Side-chain recognition in an antibody Fv designed against Brachionus dihydrofolate reductase

Dihydrofolate reductase is the enzyme that reduces dihydrofolate to tetrahydrofolate, and the target here comes from Brachionus.

Target sequence: MSDVKLNAIAAMCDQNKGIGIKNQLPWSISEDAEYFLKVVKTTANKSKINAVIIGTNTWKSIPVQERPISPCLNVIISSKETNESLEYSQSADPKKILISRSINEAMIIIREKYSNTVESIYAIGGTRIYKEAMDSKFFNRFYLTRIFGSFNCDTFIEPKNFLDGFKKVDTSNLEKEEKMFNVTLNMLKSDPITGVSYIFEVYEKI

The site includes helical residues E34, L37, K38, K41, V64, Q65 and E66, together with loop residues Q24, P63, E87, Q90 and S91. The binder is an antibody Fv.

Starting sequences: VH: EVQLVQSGAEVKKPGASVKVSCKASGYEFDLFFMYWVRQAPGQGLEWIGEIDGSDGKTNFNEKFKSRATLTVDTSTSTAYLELSSLRSEDTAVYYCARRFRMYYWGQGTLVTVSS VL: DIQMTQSPSSLSASVGDRVTITCKASQNIGNNLAWFQQKPGKAPKGLIYSTFNLQSGVPSRFSGSGSGTDFTLTISSLQPEDFATYYCQQTYSRPYTFGQGTKVEIK

Co-folded model of the target and the binder:
Amino acid sequence: MSDVKLNAIAAMCDQNKGIGIKNQLPWSISEDAEYFLKVVKTTANKSKINAVIIGTNTWKSIPVQERPISPCLNVIISSKETNESLEYSQSADPKKILISRSINEAMIIIREKYSNTVESIYAIGGTRIYKEAMDSKFFNRFYLTRIFGSFNCDTFIEPKNFLDGFKKVDTSNLEKEEKMFNVTLNMLKSDPITGVSYIFEVYEKI
Amino acid sequence: EVQLVQSGAEVKKPGASVKVSCKASGYEFDLFFMYWVRQAPGQGLEWIGEIDGSDGKTNFNEKFKSRATLTVDTSTSTAYLELSSLRSEDTAVYYCARRFRMYYWGQGTLVTVSS
Amino acid sequence: DIQMTQSPSSLSASVGDRVTITCKASQNIGNNLAWFQQKPGKAPKGLIYSTFNLQSGVPSRFSGSGSGTDFTLTISSLQPEDFATYYCQQTYSRPYTFGQGTKVEIK
């Protein structure tokens, strides 16, 4: 059996744990958008791809021309959607879209049928998907952009104290990630256009 | 910052071809699609097509599919639009644009088709 | 192809005015709608993506609203630099079509 593990990636308002408003990001930070794509698209083994695990509301928040996130295997968690009811890019490869009823079911399918194809798995939201991912026995790391300031949000990572069960991975243990993503982790950054401060961090369960 | 710098203006005769370049900087080129859009004098904007910066996969507006070629050179972070069998109605400013959440546009390239 | 119809095609306004521009899609496009500003002789500039999201560096006097088929761009207090032509674009289905534009002129 594959030992492929489940990760999560999110950008979050540090103050209120908010991740969205009206199914969109509350902020517009170019380096965070690039970081998201680097993490979900980059593989160490170039013959493999990553997988993303997506709730239906998050799926609908992605512009149709960007669905599915290429080249990833996109796994939509839904009990109601079908391949016919999902909306996605006209250029999409339908083989890159999988519907699963739960993260546990998705993990079993990926580890059994896609172990030679999929290198890493990332839950990309929303609230229910992040909670289900963090509760999974397969869960490994949370790639978290902490964004500082006040942002109006209607969608959050829950519970608000979710980080109490995690510790931040020290920079000395992130050399592979920094090289692979061409990024500096655990360093305070500022968006040059808006002045918004943020940090890219990685968390593991205690 | 994201910058898209396009090649200079071109004057062409009907039936010729033109190739417009769009050099990207300030971001990782192969993570994003590049759009191509044109604007005839005094007219609105018209989407031509798109190309994936990573693997060169393309999608076209059917209107242009038979005459347009989109390519990329990832080593130089440059996208290209080639339009063949030019007609006078192809006179326009041609723009490249990067998509994904935020849009960034090149400065435009005027292509004039006249006898 | 999805038709995008903007209203009005032009308008005259004074500095400080509240300006609204509408964009109507010929079918439901969800929130797959972008707004652009273009000044004469210049490339378009992104203002809003996905109906609501202000692009970085765009002043907060700009806002977007709507869903489905009916969308609005609002400039809450028009400034001298806002006299331009504004375009919407649907990003739902190829070809990704634009509205015909709305020219905002000084009164």
């Amino acid at each position: 059996m594959s030992d492929v593990k489940l990760n999560a990636i999110a950008a979050m308002c540090d103050q209120n744990k908010g991740i969205g408003i009206k199914n969109q990001l509350p902020w517009s930070i170019s380096e965070d958008a690039e970081y998201f794509l680097k993490v979900v698209k980059t593989t160490a083994n170039k013959s493999k791809i990553n997988a993303v695990i997506i709730g239906t509301n998050t799926w609908k928040s992605i512009p149709v021309q960007e669905r599915p996130i290429s080249p990833c295997l996109n796994v939509i968690i839904s009990s109601k959607e079908t391949n016919e009811s999902l909306e996605y890019s006209q250029s999409a490869d339908p083989k890159k879209i999988l519907i699963s009823r739960s993260i546990n079911e998705a993990m079993i399918i990926i580890r059994e049928k896609y172990s030679n194809t999929v290198e890493s798995i990332y839950a990309i939201g929303g609230t229910r998907i992040y909670k289900e991912a963090m509760d999974s026995k397969f869960f490994n790391r949370f790639y978290l952009t902490r964004i500082f300031g006040s942002f109006n949000c209607d969608t959050f990572i829950e519970p608000k104290n979710f980080l109490d069960g995690f510790k931040k991975v020290d920079t000395s243990n992130l050399e592979k990630e920094e090289k692979m993503f061409n990024v500096t982790l655990n360093m305070l950054k500022s968006d040059p256009i808006t002045g918004v401060s943020y940090i890219f961090e990685v968390y593991e369960k205690i | 910052e994201v910058q898209l710098v396009q090649s200079g203006a071109e004057v062409k005769k009907p039936g010729a071809s033109v190739k417009v370049s769009c050099k990207a900087s300030g971001y990782e080129f192969d993570l994003f699609f590049m759009y191509w859009v044109r604007q005839a004098p005094g007219q609105g904007l018209e989407w031509i097509g798109e190309i994936d910066g990573s693997d060169g996969k393309t999608n076209f507006n059917e209107k242009f599919k038979s005459r347009a070629t989109l390519t990329v050179d990832t080593s130089t972070s440059t996208a290209y639009l080639e339009l063949s069998s030019l007609r006078s109605e192809d006179t326009a400013v041609y723009y490249c644009a990067r998509r994904f959440r935020m849009y960034y546009w090149g400065q435009g390239t005027l292509v004039t088709v006249s006898s | 192809d999805i038709q995008m119809t903007q209203s009005p095609s032009s308008l005259s306004a004074s500095v400080g005015d509240r300006v609204t521009i509408t964009c109507k899609a010929s079918q439901n496009i969800g929130n797959n709608l972008a707004w652009f500003q273009q000044k004469p002789g210049k490339a378009p500039k992104g203002l809003i993506y996905s109906t609501f999201n202000l692009q970085s560096g765009v002043p907060s006097r700009f806002s977007g609203s709507g869903s489905g088929t009916d969308f609005t761009l609002t400039i809450s207090s028009l400034q001298p630099e806002d006299f331009a032509t504004y375009y919407c674009q649907q990003t739902y289905s190829r070809p990704y079509t634009f509205g015909q534009g709305t020219k905002v002129e000084i009164k």

Binder residues carry the prefix H: or L: for the heavy or light chain, each numbered sequentially, while target residues have no prefix. All structures and effects on binding come from computation, not laboratory measurement. Each variant is compared with the parent sequence, the best design up to that point.

In the variant combining H:F32Y and H:R99Y, the predicted hold on the target is much weaker. In the parent, H:F32 of CDR-H1 rests against L37, while H:R99 of CDR-H3 lies along Q65 and hydrogen-bonds to its backbone. The variant has no reliable modelled placement, and this comparison cannot divide the loss between the substitutions.

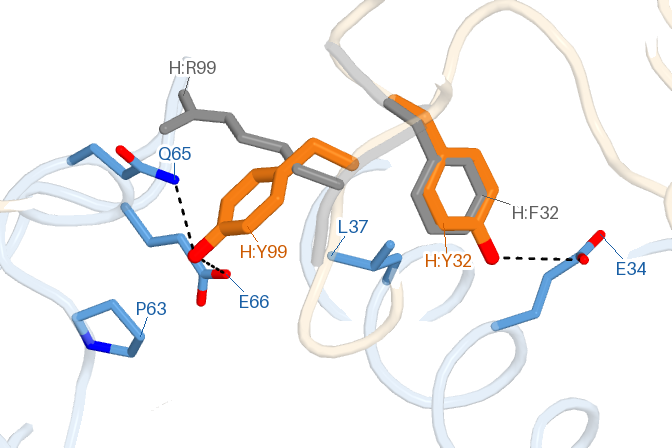
H:R99Y and H:F32Y with E34, L37, Q65 and E66, showing old side chains in gray, new ones in orange and target residues in blue. Here and below, any dashes link polar atoms that lie close in one sampled model; a bond that most other predictions lack is treated as absent in the text.

For L:Y92R in CDR-L3, predicted binding is far weaker than the parent's. The tyrosine lies against V64 and E87 and hydrogen-bonds to E87. Arginine could in principle pair with that glutamate, but no dependable pose emerges, suggesting that opposite charge cannot replace the ring's fit.

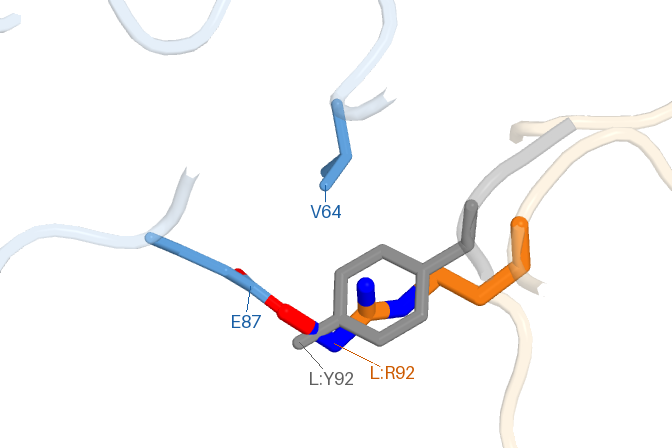
L:Y92R with target residues V64 and E87.

According to the prediction, L:N31L makes the binder worse at holding the target. Neither asparagine nor leucine at this CDR-L1 position touches the target consistently, so the contacts do not explain the decline.

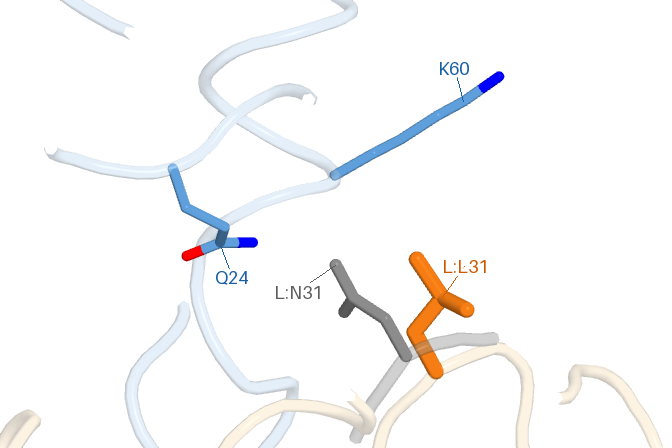
L:N31L with target residues Q24 and K60.

Following H:Y35F and L:S50G together, the binder is expected to bind more weakly. H:Y35 in CDR-H1 hydrogen-bonds to Q65, and L:S50 in CDR-L2 grazes Q24 and P63. Phenylalanine lacks the bonding hydroxyl and glycine makes a backbone more flexible. Either could matter, but the variant's pose is uncertain and neither change is isolated.

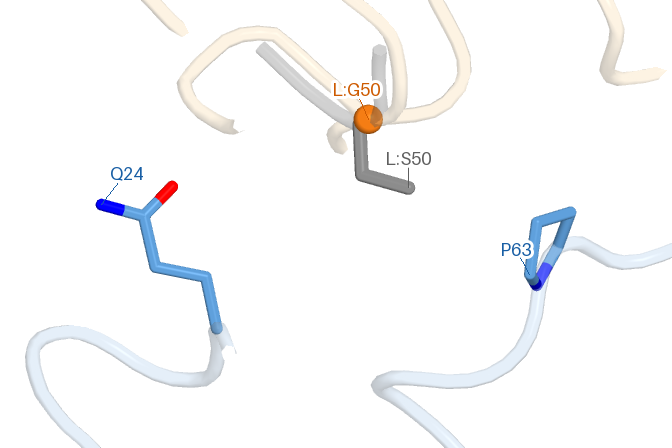
L:S50G with target residues Q24 and P63.

The complex bearing H:F32L is predicted to be much looser than the parent complex, and its geometry is unsettled. Leucine preserves hydrophobic character, so the contact with L37 probably depends on the reach and flat face of an aromatic ring.

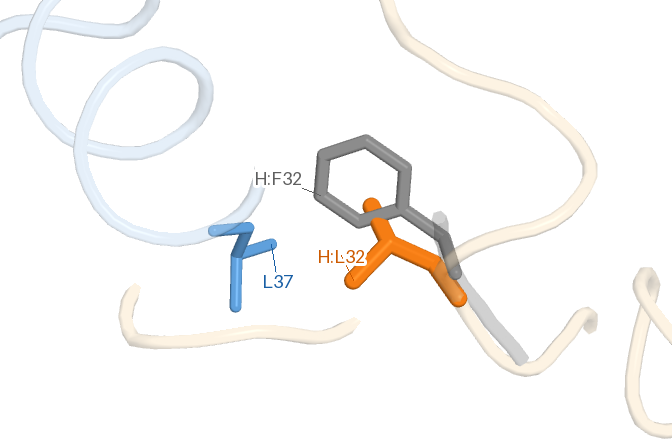
H:F32L with target residue L37.

In the L:N32F variant, the computed hold is far weaker. This CDR-L1 asparagine nestles against V64 and hydrogen-bonds to its backbone. Phenylalanine is bulkier and cannot form that bond, which may be why no convincing pose is found.

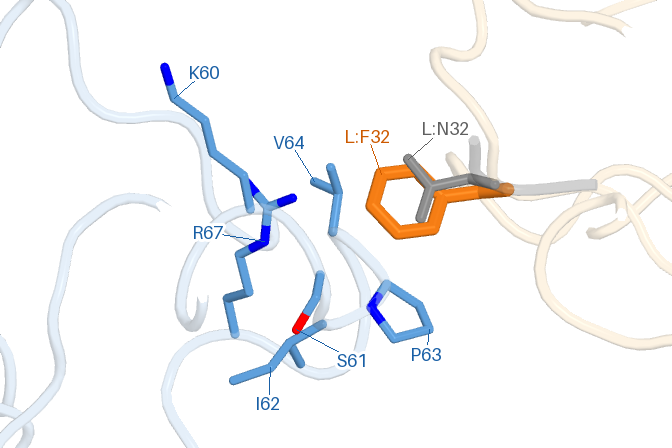
L:N32F with the target segment K60 to V64 and R67.

Set against the parent, the pair H:N59V and L:Y92D gives much weaker predicted binding, with no trustworthy pose. Valine cannot reproduce the hydrogen bond from H:N59, in CDR-H2, to S91. Aspartate removes the ring beside V64 and would bring a negative charge near E87. The result fits the earlier loss at L:Y92, although the valine may contribute. With nothing yet carried forward, the starting design is still the parent.

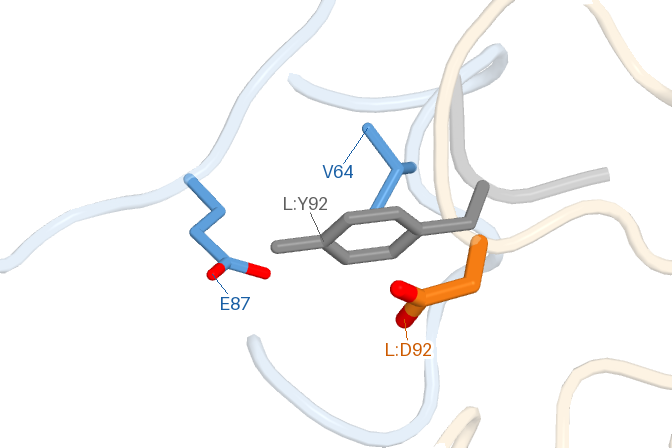
L:Y92D with target residues V64 and E87.

The prediction is that L:N53I and L:R94Y together make the binder better at holding the target. In CDR-L2, isoleucine stays against Q24 but gives up the asparagine's hydrogen bond. In CDR-L3, tyrosine preserves the arginine's contact and backbone hydrogen bond with Q90, and also lies against S91 and hydrogen-bonds to it. Neighboring L:S93 loses its bond to Q90. Broader coverage of this polar loop plausibly helps, but neither substitution can be credited alone. Both enter the parent sequence.

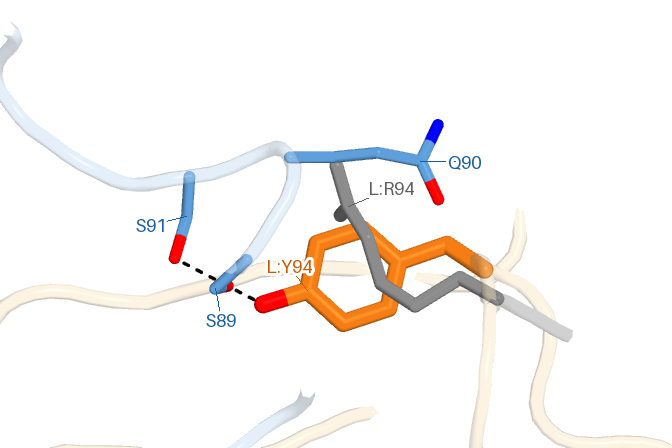
L:R94Y with target residues S89, Q90 and S91.

After H:F32Y alone, the binder is predicted to bind more strongly. The phenylalanine in the current parent touches E34 and L37. Tyrosine keeps these contacts and adds a hydrogen bond to E34, while H:L31 also settles against that glutamate. A ring tipped with a hydroxyl seems well suited to a nonpolar patch bordered by a carboxylate. The substitution is carried forward, and its effect casts suspicion on H:R99Y in the first variant.

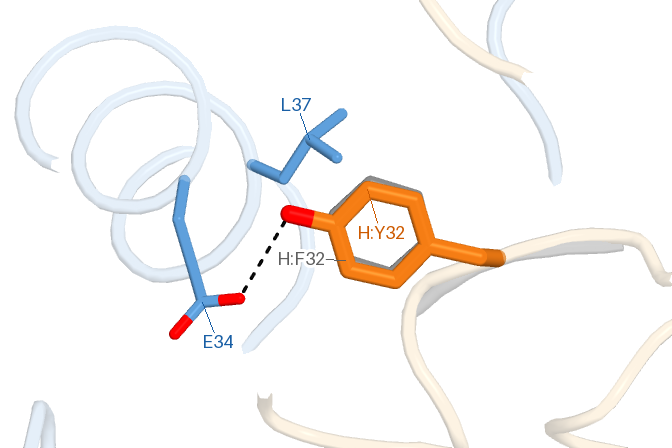
H:F32Y with target residues E34 and L37.

With H:R99Y and L:N31I, the modelled complex is much looser and has no well-defined arrangement. In this parent, H:R99 hydrogen-bonds to both the backbone and the side chain of Q65, whereas L:N31 has no persistent contact. Loss of the arginine is the likelier cause, though the earlier decline with leucine at L:N31 means isoleucine cannot be assumed harmless.

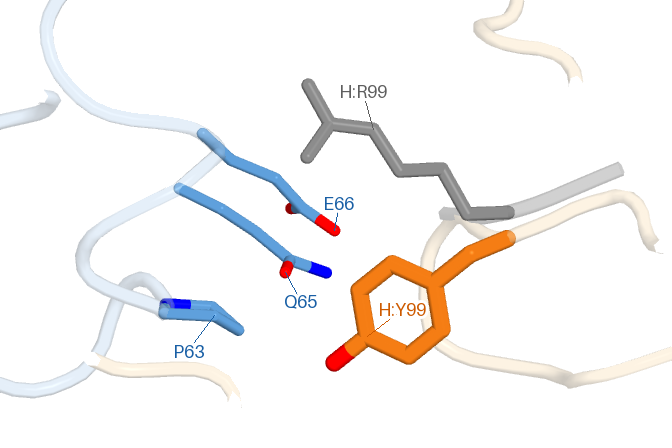
H:R99Y with target residues P63, Q65 and E66.

In the L:S50R variant, the expected hold on the target is far weaker. The serine only brushes P63, and the arginine variant cannot be placed with confidence. A long, charged side chain may simply lack room at this point in the interface.

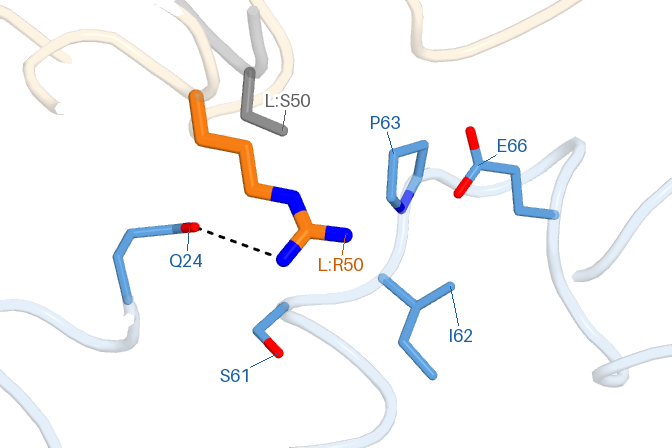
L:S50R with target residues Q24, P63 and E66.

Relative to the parent, H:Y104L in CDR-H3 gives stronger predicted binding. The tyrosine hydrogen-bonds to S30, whereas leucine makes no lasting contact with the target. The contacts of H:M102 with S30 and of L:Y96 with Q65 also disappear. These losses do not account for the gain, which might arise indirectly through the conformation of the loop. H:Y104L joins the parent sequence.

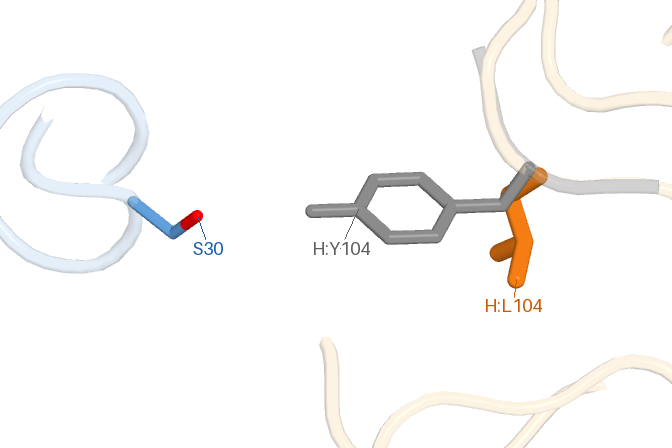
H:Y104L with target residue S30.

According to the prediction, H:R99Y by itself makes the binder much worse at holding the target, leaving its pose unresolved. The parent's arginine lies along Q65, hydrogen-bonds to its backbone and now forms a salt bridge with E66. Tyrosine offers neither the charge nor the flexible reach. This isolated substitution supports the inference that losing the arginine harmed both earlier pairs containing it.

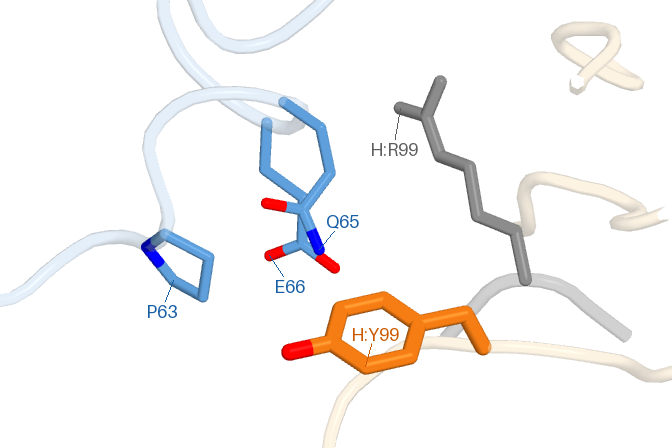
H:R99Y as a single substitution, with P63, Q65 and E66.

Following L:F52Y in CDR-L2, the binder is expected to bind about as strongly as before. Phenylalanine skims Q24, while tyrosine rests more fully against it, and L:Y96 regains contact with Q65. The added hydroxyl finds no hydrogen-bonding partner on the target, which may explain the lack of benefit. The parent keeps its phenylalanine.

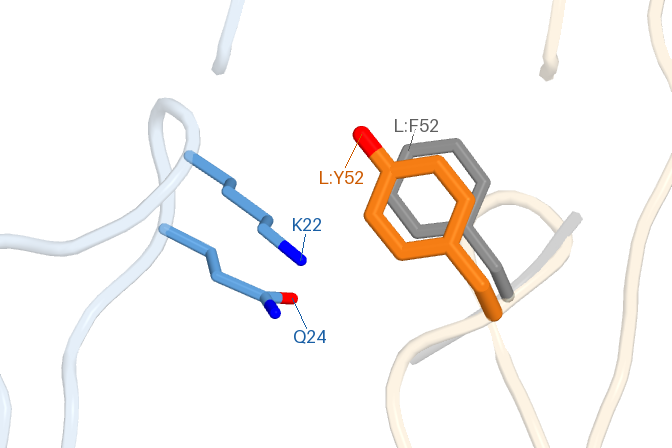
L:F52Y with target residues K22 and Q24.

The complex bearing L:N32F, now made in the current parent, is predicted to be far looser. The asparagine still touches V64 and bonds to its backbone, and the phenylalanine variant again lacks a credible pose. Gains elsewhere apparently do not relax the preference for a compact polar group here.

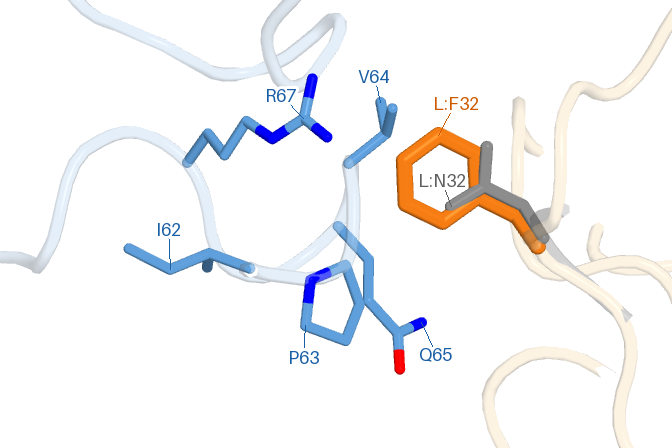
L:N32F laid onto the parent's pose, with the target segment I62 to Q65 and R67.

In the H:G53V variant, the modelled hold is weaker. Neither residue at this CDR-H2 position makes steady contact with the target, but the surroundings shift. H:D52 gains a hydrogen bond to S70 and L:Y96 touches Q65, while H:Y35 loses its hydrogen bond to Q65. Valine may restrict a backbone conformation that glycine permits, at a cost the new contacts do not repay. Glycine stays.

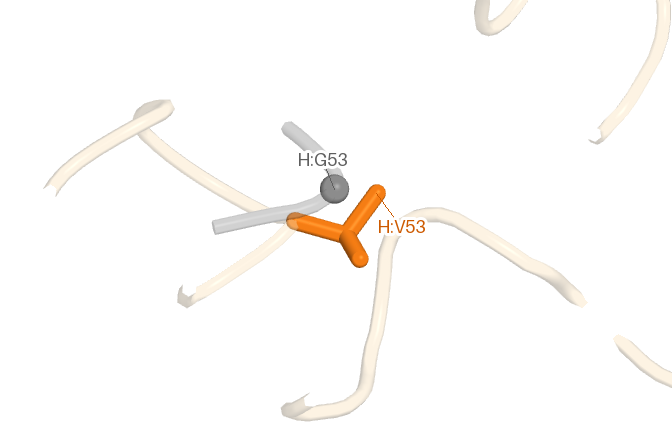
H:G53V, with no target residue near enough to be drawn.

The best design overall carries H:F32Y, H:Y104L, L:N53I and L:R94Y. It is predicted to bind far better than the starting design, and its interface is modelled with confidence.

Final sequences: VH: EVQLVQSGAEVKKPGASVKVSCKASGYEFDLYFMYWVRQAPGQGLEWIGEIDGSDGKTNFNEKFKSRATLTVDTSTSTAYLELSSLRSEDTAVYYCARRFRMYLWGQGTLVTVSS VL: DIQMTQSPSSLSASVGDRVTITCKASQNIGNNLAWFQQKPGKAPKGLIYSTFILQSGVPSRFSGSGSGTDFTLTISSLQPEDFATYYCQQTYSYPYTFGQGTKVEIK

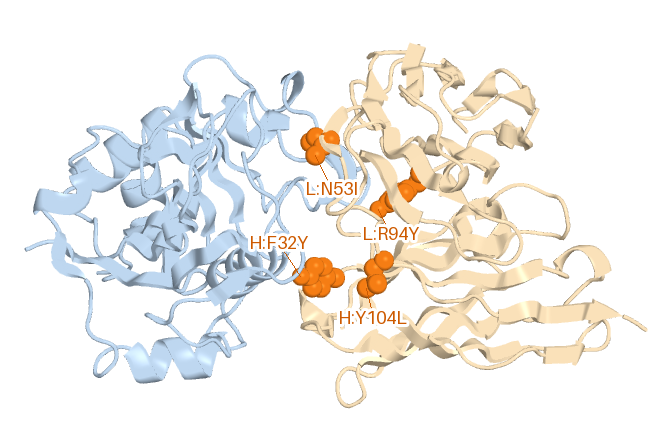
The whole final complex, with the target in pale blue, the binder in pale orange and side chains that differ from the start as orange spheres.

The predictions favor a binder that surrounds V64, Q65 and E66 with well-fitted polar groups. Arginine at H:99 engages Q65 and E66, and asparagine at L:32 meets the backbone of V64. H:Y35 and L:T91 also contact Q65, although their individual importance is not established. On the helix carrying E34 and L37, tyrosine is the preferred residue at H:32, offering both a ring and a hydrogen-bond donor, with H:E28 and H:L31 extending the contact to K38 and K41.

Tyrosine is likewise favored at L:92, against V64 and E87. Tyrosine at L:94, covering Q90 and S91, and isoleucine at L:53, beside Q24, are supported as a pair. Leucine is preferred to tyrosine at H:104 for reasons the contacts leave open. The predictions argue against the aromatic replacements tried at H:99 and L:32, against losing the ring at H:32 or L:92, and against arginine at L:50. They also favor keeping L:N31 and H:G53, even though neither steadily touches the target.